# Reading the interface between a minibinder and a phage head morphogenesis protein

The target was a phage head morphogenesis domain-containing protein from Mycobacteriaceae, possibly a single domain of it: MTDLNDAADALLRLLERNVGAAHTGLQNAFYAILPSGDWTIETKGAVVAGLVEVYPHALRGAIDMTAEMVAAWYDALAPDEPYSATVPDEIVTDERIAESIGWAIRTATTAETALAQLAGSVQRAVLDAQRATVAHNAAAEGVRYRRHTNYAGACDWCLVMATRGAIYTSTASAVRGHDNCRCIAVPERSGSSYETPAMVLDAEARYAEARRQLEAEGSPTSLDAIVKRMDAMSIQQQVSA

The starting design was a 77-residue minibinder: MDFFEKLEEKFDKKEFKNPPEKRLIKRILKRILKRMEEIEGQNNPEVVKFFKPFMENFVEQTVDTFRELYDFLMGRR

This is the structural model for those sequences.
Amino acid sequence: MTDLNDAADALLRLLERNVGAAHTGLQNAFYAILPSGDWTIETKGAVVAGLVEVYPHALRGAIDMTAEMVAAWYDALAPDEPYSATVPDEIVTDERIAESIGWAIRTATTAETALAQLAGSVQRAVLDAQRATVAHNAAAEGVRYRRHTNYAGACDWCLVMATRGAIYTSTASAVRGHDNCRCIAVPERSGSSYETPAMVLDAEARYAEARRQLEAEGSPTSLDAIVKRMDAMSIQQQVSA
Amino acid sequence: MDFFEKLEEKFDKKEFKNPPEKRLIKRILKRILKRMEEIEGQNNPEVVKFFKPFMENFVEQTVDTFRELYDFLMGRR
Repeated sequence: MTDLNDAADALLRLLERNVGAAHTGLQNAFYAILPSGDWTIETKGAVVAGLVEVYPHALRGAIDMTAEMVAAWYDALAPDEPYSATVPDEIVTDERIAESIGWAIRTATTAETALAQLAGSVQRAVLDAQRATVAHNAAAEGVRYRRHTNYAGACDWCLVMATRGAIYTSTASAVRGHDNCRCIAVPERSGSSYETPAMVLDAEARYAEARRQLEAEGSPTSLDAIVKRMDAMSIQQQVSA
Repeated sequence: MDFFEKLEEKFDKKEFKNPPEKRLIKRILKRILKRMEEIEGQNNPEVVKFFKPFMENFVEQTVDTFRELYDFLMGRR
């Protein structure tokens, strides 16, 4: 029997190594093309022009490696099943990569902030590749998948997605993430077991309380309203490692 | 390309004996070598200058990562 919690946590550790390598490449490229002087419109333009030449190659390398790791991981979760995982043809377009560069540079007030924003988008891209590869194969195999998180920095949206269990088949909303996201997809394949992490059980309780508060106030209880209330409730929340 | 060709030869000879692990890592090396050829074909020495050391380090880390993943998944830790 495959312990999906251990398998998911192992994959996350290995994805962190891929993200780290991609961050190192990004940092080296960024400072190699950064002109001396102030963070001006001209400096931003030069950085964008240089990054467009280098960043897509680093990012696609990380994405390709992630997808192959995930396909192997997918197969190993149910080794007796005849299905063999494949890598999606295209996970991110060159246009999306260029948009990410432009956004990170245009919105940054300092070069350091720009690098931090690019680094966060690298992490999102790696995790998006994981989720896209699982969704691709789950659809092909005819199984469902769940969202999994076990990190203190998970946002309430990701935590609520994780409370839903293995309900996802193949949707764009279930594969998306945000910058610095550490949530992955875990397929429900035969011969496996899964235990909801304690932080997700806590988020389930916070969701129920947030909904109760909104009902008592006569306020809307849409998903967005509940998540917003959960965020407000978390002012006292301590960060768990 | 000498680095990646040497790594592929090392991979084929002795370092990765299990057929599933070998097939997986070979697919990954093939994708990386293809991308490196595309980069070198762009005739942009700054791209090659910064990207080649990145890819060499990234490939070595990835080989170690897949070996660890394979050992975990197949219960060989």

The site was mostly helical. Binder helix 2 lay along target His57, Met65 and Glu68. Binder helix 3 ran across a surface rich in small residues, including target Ala21, Gly25 and Ala58, and on toward target Leu14 and Trp73. All structures and changes in binding described here were predicted, not measured.

## Helix 2 near target Glu68

For the R31Y mutant, binding was expected to be far stronger than the starting design's. Binder Arg31 had formed a salt bridge with target Glu68. The tyrosine instead lay against target Gly61, Asp64 and Met65 and hydrogen-bonded to Asp64. Glycine leaves an open patch on a helix, which a flat ring probably covered well. The change was kept.

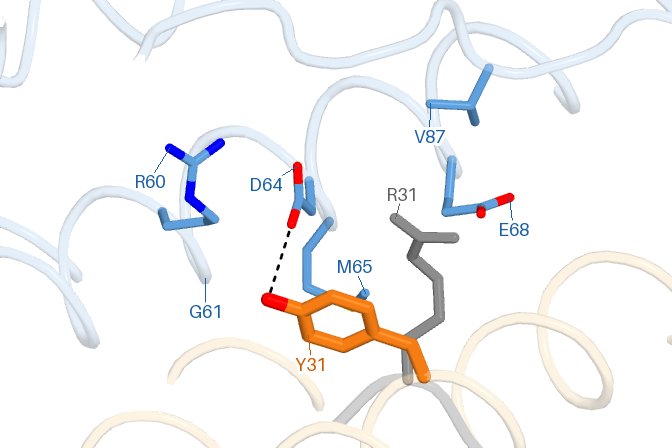
R31Y, with the old side chain in gray, the new one in orange, and target residues including Gly61, Asp64 and Met65 in blue. Each close-up shows one of several predicted models, with close polar atoms joined by dashes; some don't hold up in repeat predictions, and the text doesn't count them.

## Along helix 3

Modeling suggested that, with T65F and F66Y, the binder lost much of its affinity relative to the best design so far. Binder Thr65 had rested against target Leu14 and Arg17, and binder Phe66 against target Ala72. The mutant could not be placed reliably on the target. Crowding by larger side chains was plausible, but neither change could be blamed individually.

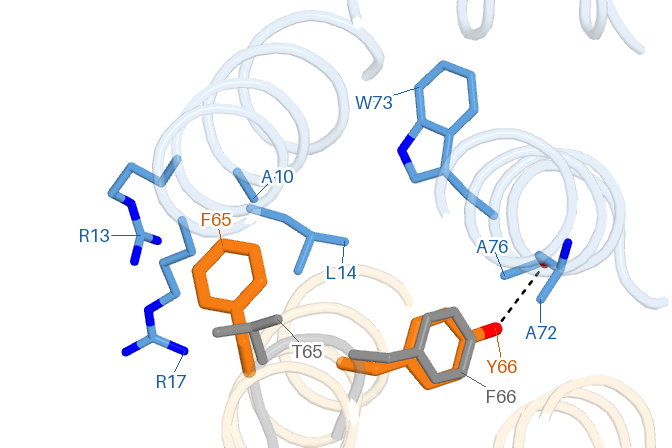
T65F and F66Y beside target Leu14, Arg17, Ala72 and Trp73.

The F50I and L69R mutant was predicted to bind far worse. Binder Phe50 had covered target Ala29, Val54 and Ala58, while binder Leu69 had sat among target Ala10, Leu14 and Trp73. No trustworthy arrangement of the complex emerged, though burying a charged arginine in such a nonpolar patch would usually be costly.

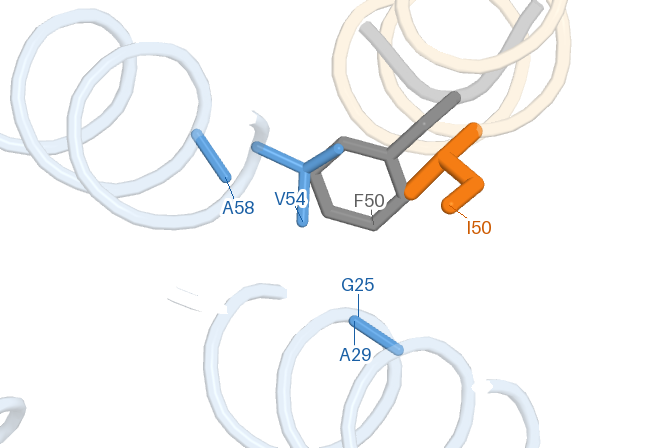
F50I beside target Ala29, Val54 and Ala58.

## Charged residues facing target His57 to Glu68

With R27Y and E46D, expected binding was far weaker than that of the best design so far. Binder Arg27 had made a salt bridge to target Glu68 and a hydrogen bond to the backbone of target Ala85. Tyrosine gave these up, hydrogen-bonding to target Asp64 instead. Binder Glu46 had only grazed target Val54, and aspartate made no lasting contact. The lost salt bridge was a likely cost, although the changes were not tested separately.

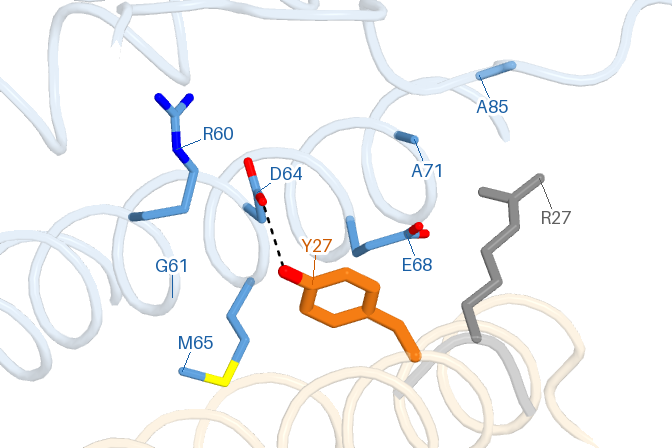
R27Y beside target Asp64, Met65, Glu68 and Ala85.

Upon R35E, the binder's modeled affinity fell sharply. Both side chains hydrogen-bonded to target His57, but the bonds from binder Tyr31 to target Asp64 and from binder Asn44 to target Glu53 disappeared. Reversing the charge near this acidic stretch of the target may have unsettled them.

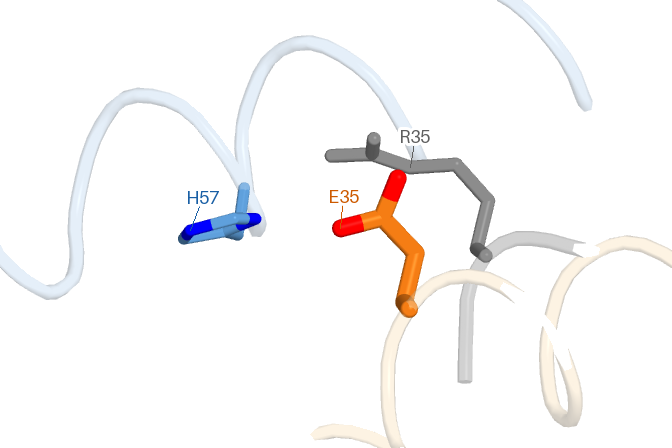
R35E beside target His57.

## The nonpolar face of helix 3

The F50I mutant was predicted to bind worse. Isoleucine still met target Ala29 and Val54 but no longer reached Ala58, suggesting that the ring's reach mattered. The loss was smaller than when L69R accompanied it, which implied that the arginine had done additional harm.

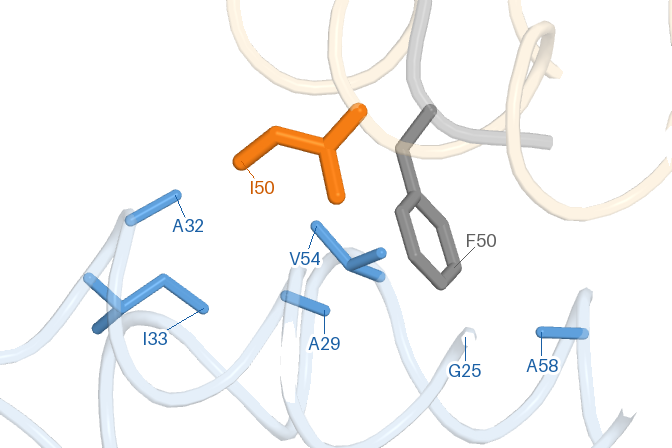
F50I among target Ala29, Ile33, Val54 and Ala58.

For F51L, binding was expected to be much weaker than for the best design so far. Binder Phe51 had leaned on target His57, and leucine kept that contact while adding target Val54. However, binder Ile39 and Val47 lost their packing against the same histidine, and binder Tyr31 lost its hydrogen bond to target Asp64. The ring may have held its neighbors in position.

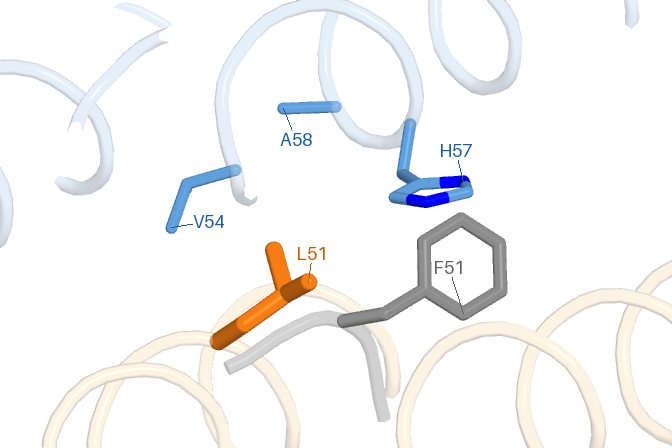
F51L beside target Val54, His57 and Ala58.

Modeling indicated that F50L with M74Q cost the binder affinity. Binder Leu50 met target Ile33 and Val54, giving up the ring's contacts with Ala29 and Ala58. Binder Met74 had brushed target Ala76 and Pro79, whereas glutamine found no stable partner. The missing Ala58 contact echoed F50I, but either change could have contributed.

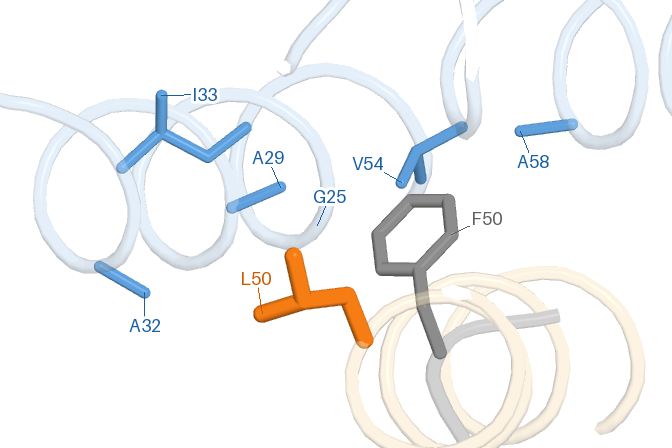
F50L among target Ala29, Ile33, Val54 and Ala58.

The F66L mutant bound far worse in the predictions. Binder Phe66 had rested on target Ala72, and with leucine the binder's position on the target became uncertain. That modest contact did not explain so large a loss; perhaps the ring also supported the binder's own fold.

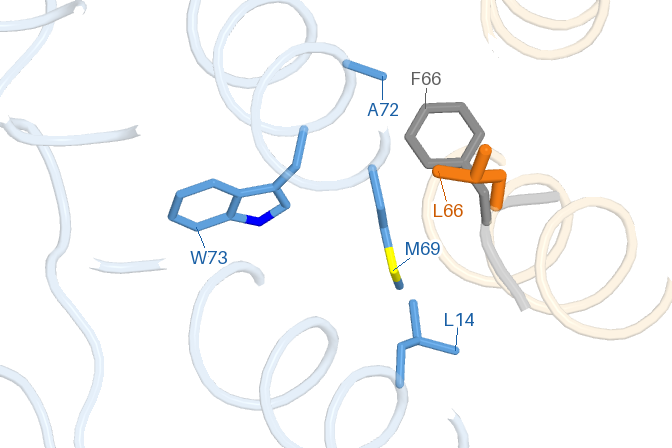
F66L beside target Leu14, Met69, Ala72 and Trp73.

For F54W, expected binding fell far below that of the best design so far. Binder Phe54 had fitted over target Ala22, Gly25 and Ala58. Tryptophan kept these and reached target Gly61, but binder Met55 lost its contact with that glycine, and binder Phe50 left target Ala58. The larger ring seemed to gain ground at its neighbors' expense.

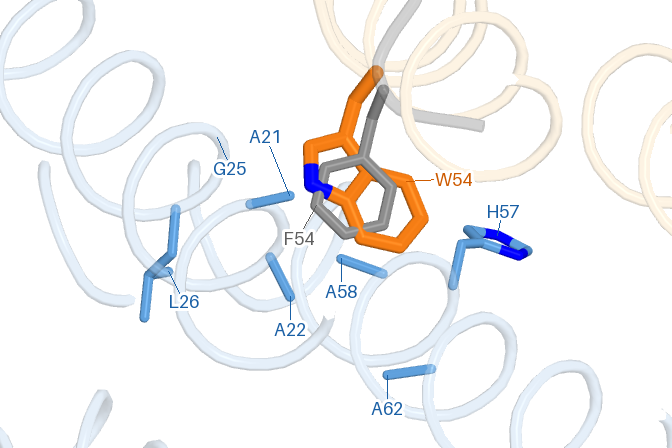
F54W beside target Ala22, Gly25 and Ala58.

Upon L73T, the binder was computed to lose affinity. Binder Leu73 had nestled against target Ala7, while threonine only skimmed target Ala7 and Ala76. A shorter, more polar side chain probably covered these alanines less well.

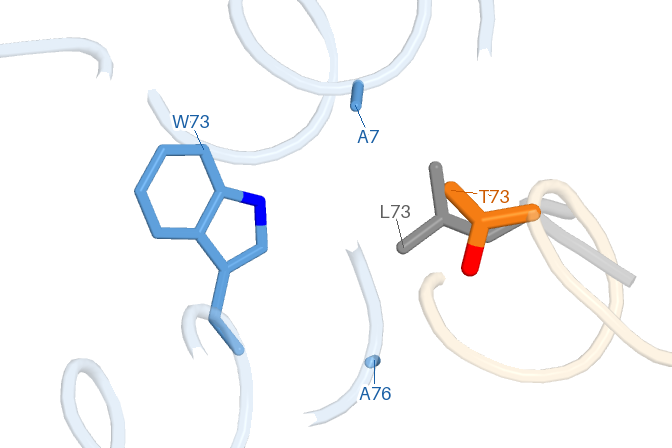
L73T beside target Ala7, Trp73 and Ala76.

## The flanks of the interface

The N44I and E68D mutant was predicted to bind much worse. Binder Asn44, in a loop, had hydrogen-bonded to target Glu53, and binder Glu68 had formed a salt bridge with target Arg17. Isoleucine's side chain cannot hydrogen-bond, and aspartate has less reach than glutamate. Either could have mattered, but there was no dependable model of the complex to inspect.

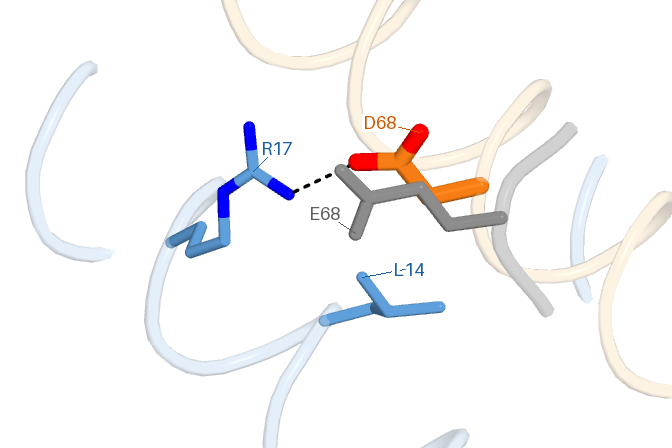
The binder's E68D beside target Leu14 and Arg17.

For Y70I, binding was expected to be stronger than for the best design so far. Binder Tyr70 had pressed against target Ala76, whereas isoleucine only lightly touched target Ala72, Trp73 and Ala76. Its own contacts did not explain the gain. Among other shifts, binder Phe66 reached target Leu14, so removing the tyrosine may have let helix 3 settle differently. Y70I was carried forward with R31Y.

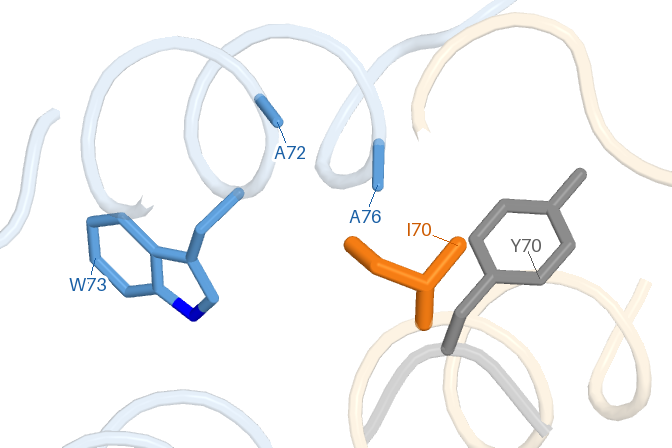
Y70I beside target Ala72, Trp73 and Ala76.

## Along the target's N-terminal stretch

Modeling suggested a large loss of affinity upon Q61T and T65V. Binder Gln61 had contacted target Ala21 and made a backbone hydrogen bond with target Arg17; threonine simply lay against that arginine. Binder Val65 kept its predecessor's contacts with target Leu14 and Arg17, but lacked a hydroxyl. Lost reach or lost polarity could have been responsible.

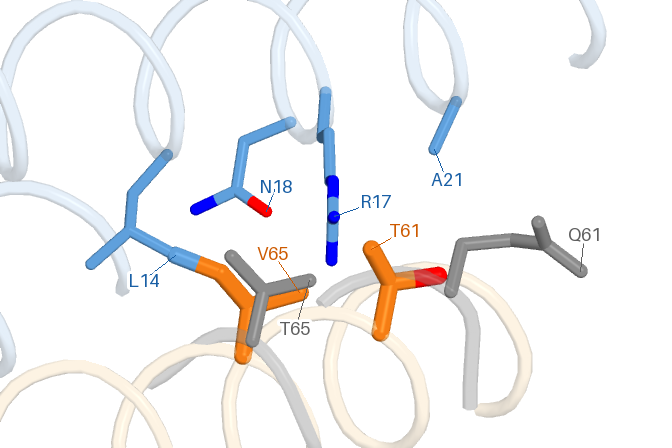
Q61T and T65V beside target Leu14, Arg17, Asn18 and Ala21.

The F58Y mutant was computed to bind far worse. Both rings sat among target Asn18, Ala21, Ala62 and Met65, so the contacts offered little explanation. The added hydroxyl may have been buried without a good hydrogen-bonding partner.

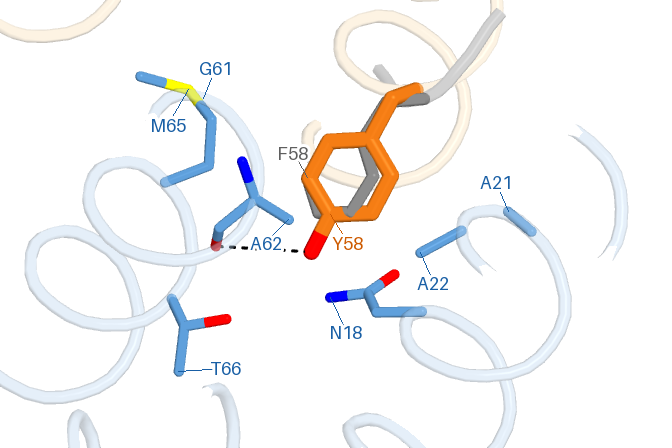
F58Y among target Asn18, Ala21, Ala62 and Met65.

With I39V and F72K, expected binding was stronger than that of the best design so far. Binder Ile39 had rested on target His57, which valine scarcely reached. Binder Phe72 had contacted target Asp6 and Ala10, while lysine sat near the like-charged target Arg13. Less packing and possible repulsion did not account for the gain, and neither change was tested alone. Both were kept.

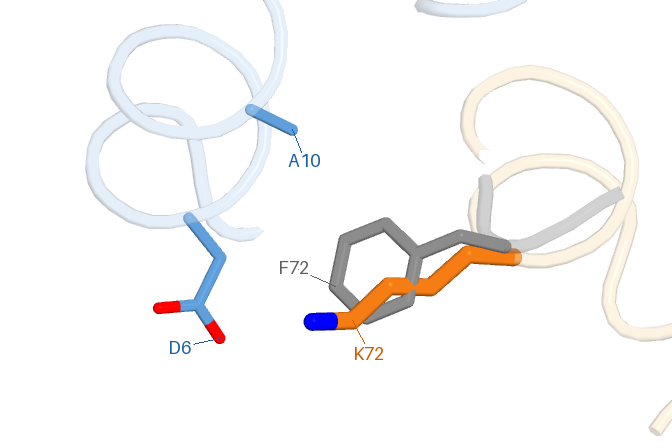
F72K beside target Asp6 and Ala10.

## The whole interface

The best design overall combined R31Y, I39V, Y70I and F72K. Its interface was modeled with confidence, and it was predicted to bind far better than the starting design.

Its sequence was: MDFFEKLEEKFDKKEFKNPPEKRLIKRILKYILKRMEEVEGQNNPEVVKFFKPFMENFVEQTVDTFRELIDKLMGRR

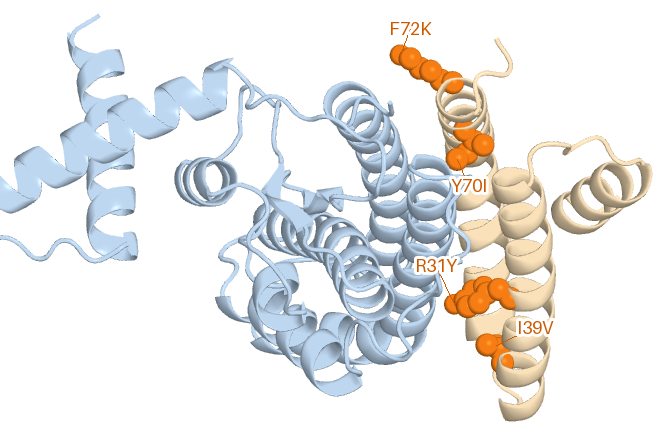
The final complex, with the target in pale blue, the binder in pale orange, and the side chains changed by R31Y, I39V, Y70I and F72K as orange spheres.

Against this target, the predictions favored a tyrosine at binder position 31, covering target Gly61 and hydrogen-bonding to target Asp64. They also favored phenylalanines at binder positions 50, 51, 54, 58 and 66, largely over small or nonpolar target residues. Fit appeared to matter as well as hydrophobicity: aliphatic replacements at 50, 51 and 66, a larger ring at 54 and an added hydroxyl at 58 all lowered predicted binding.

Elsewhere on the binder, the predictions favored leucine over threonine at 73 and arginine over glutamate at 35. Paired changes gave weaker grounds for preserving Leu69 and the polar residues Arg27, Asn44, Gln61, Thr65 and Glu68. The room for change lay at the binder's edges, with isoleucine at 70 and the combination of Val39 and Lys72. The main things to avoid, by these predictions, were reshaping the central phenylalanines, putting polar or charged groups on the nonpolar face, and removing the partners of the target's charged residues.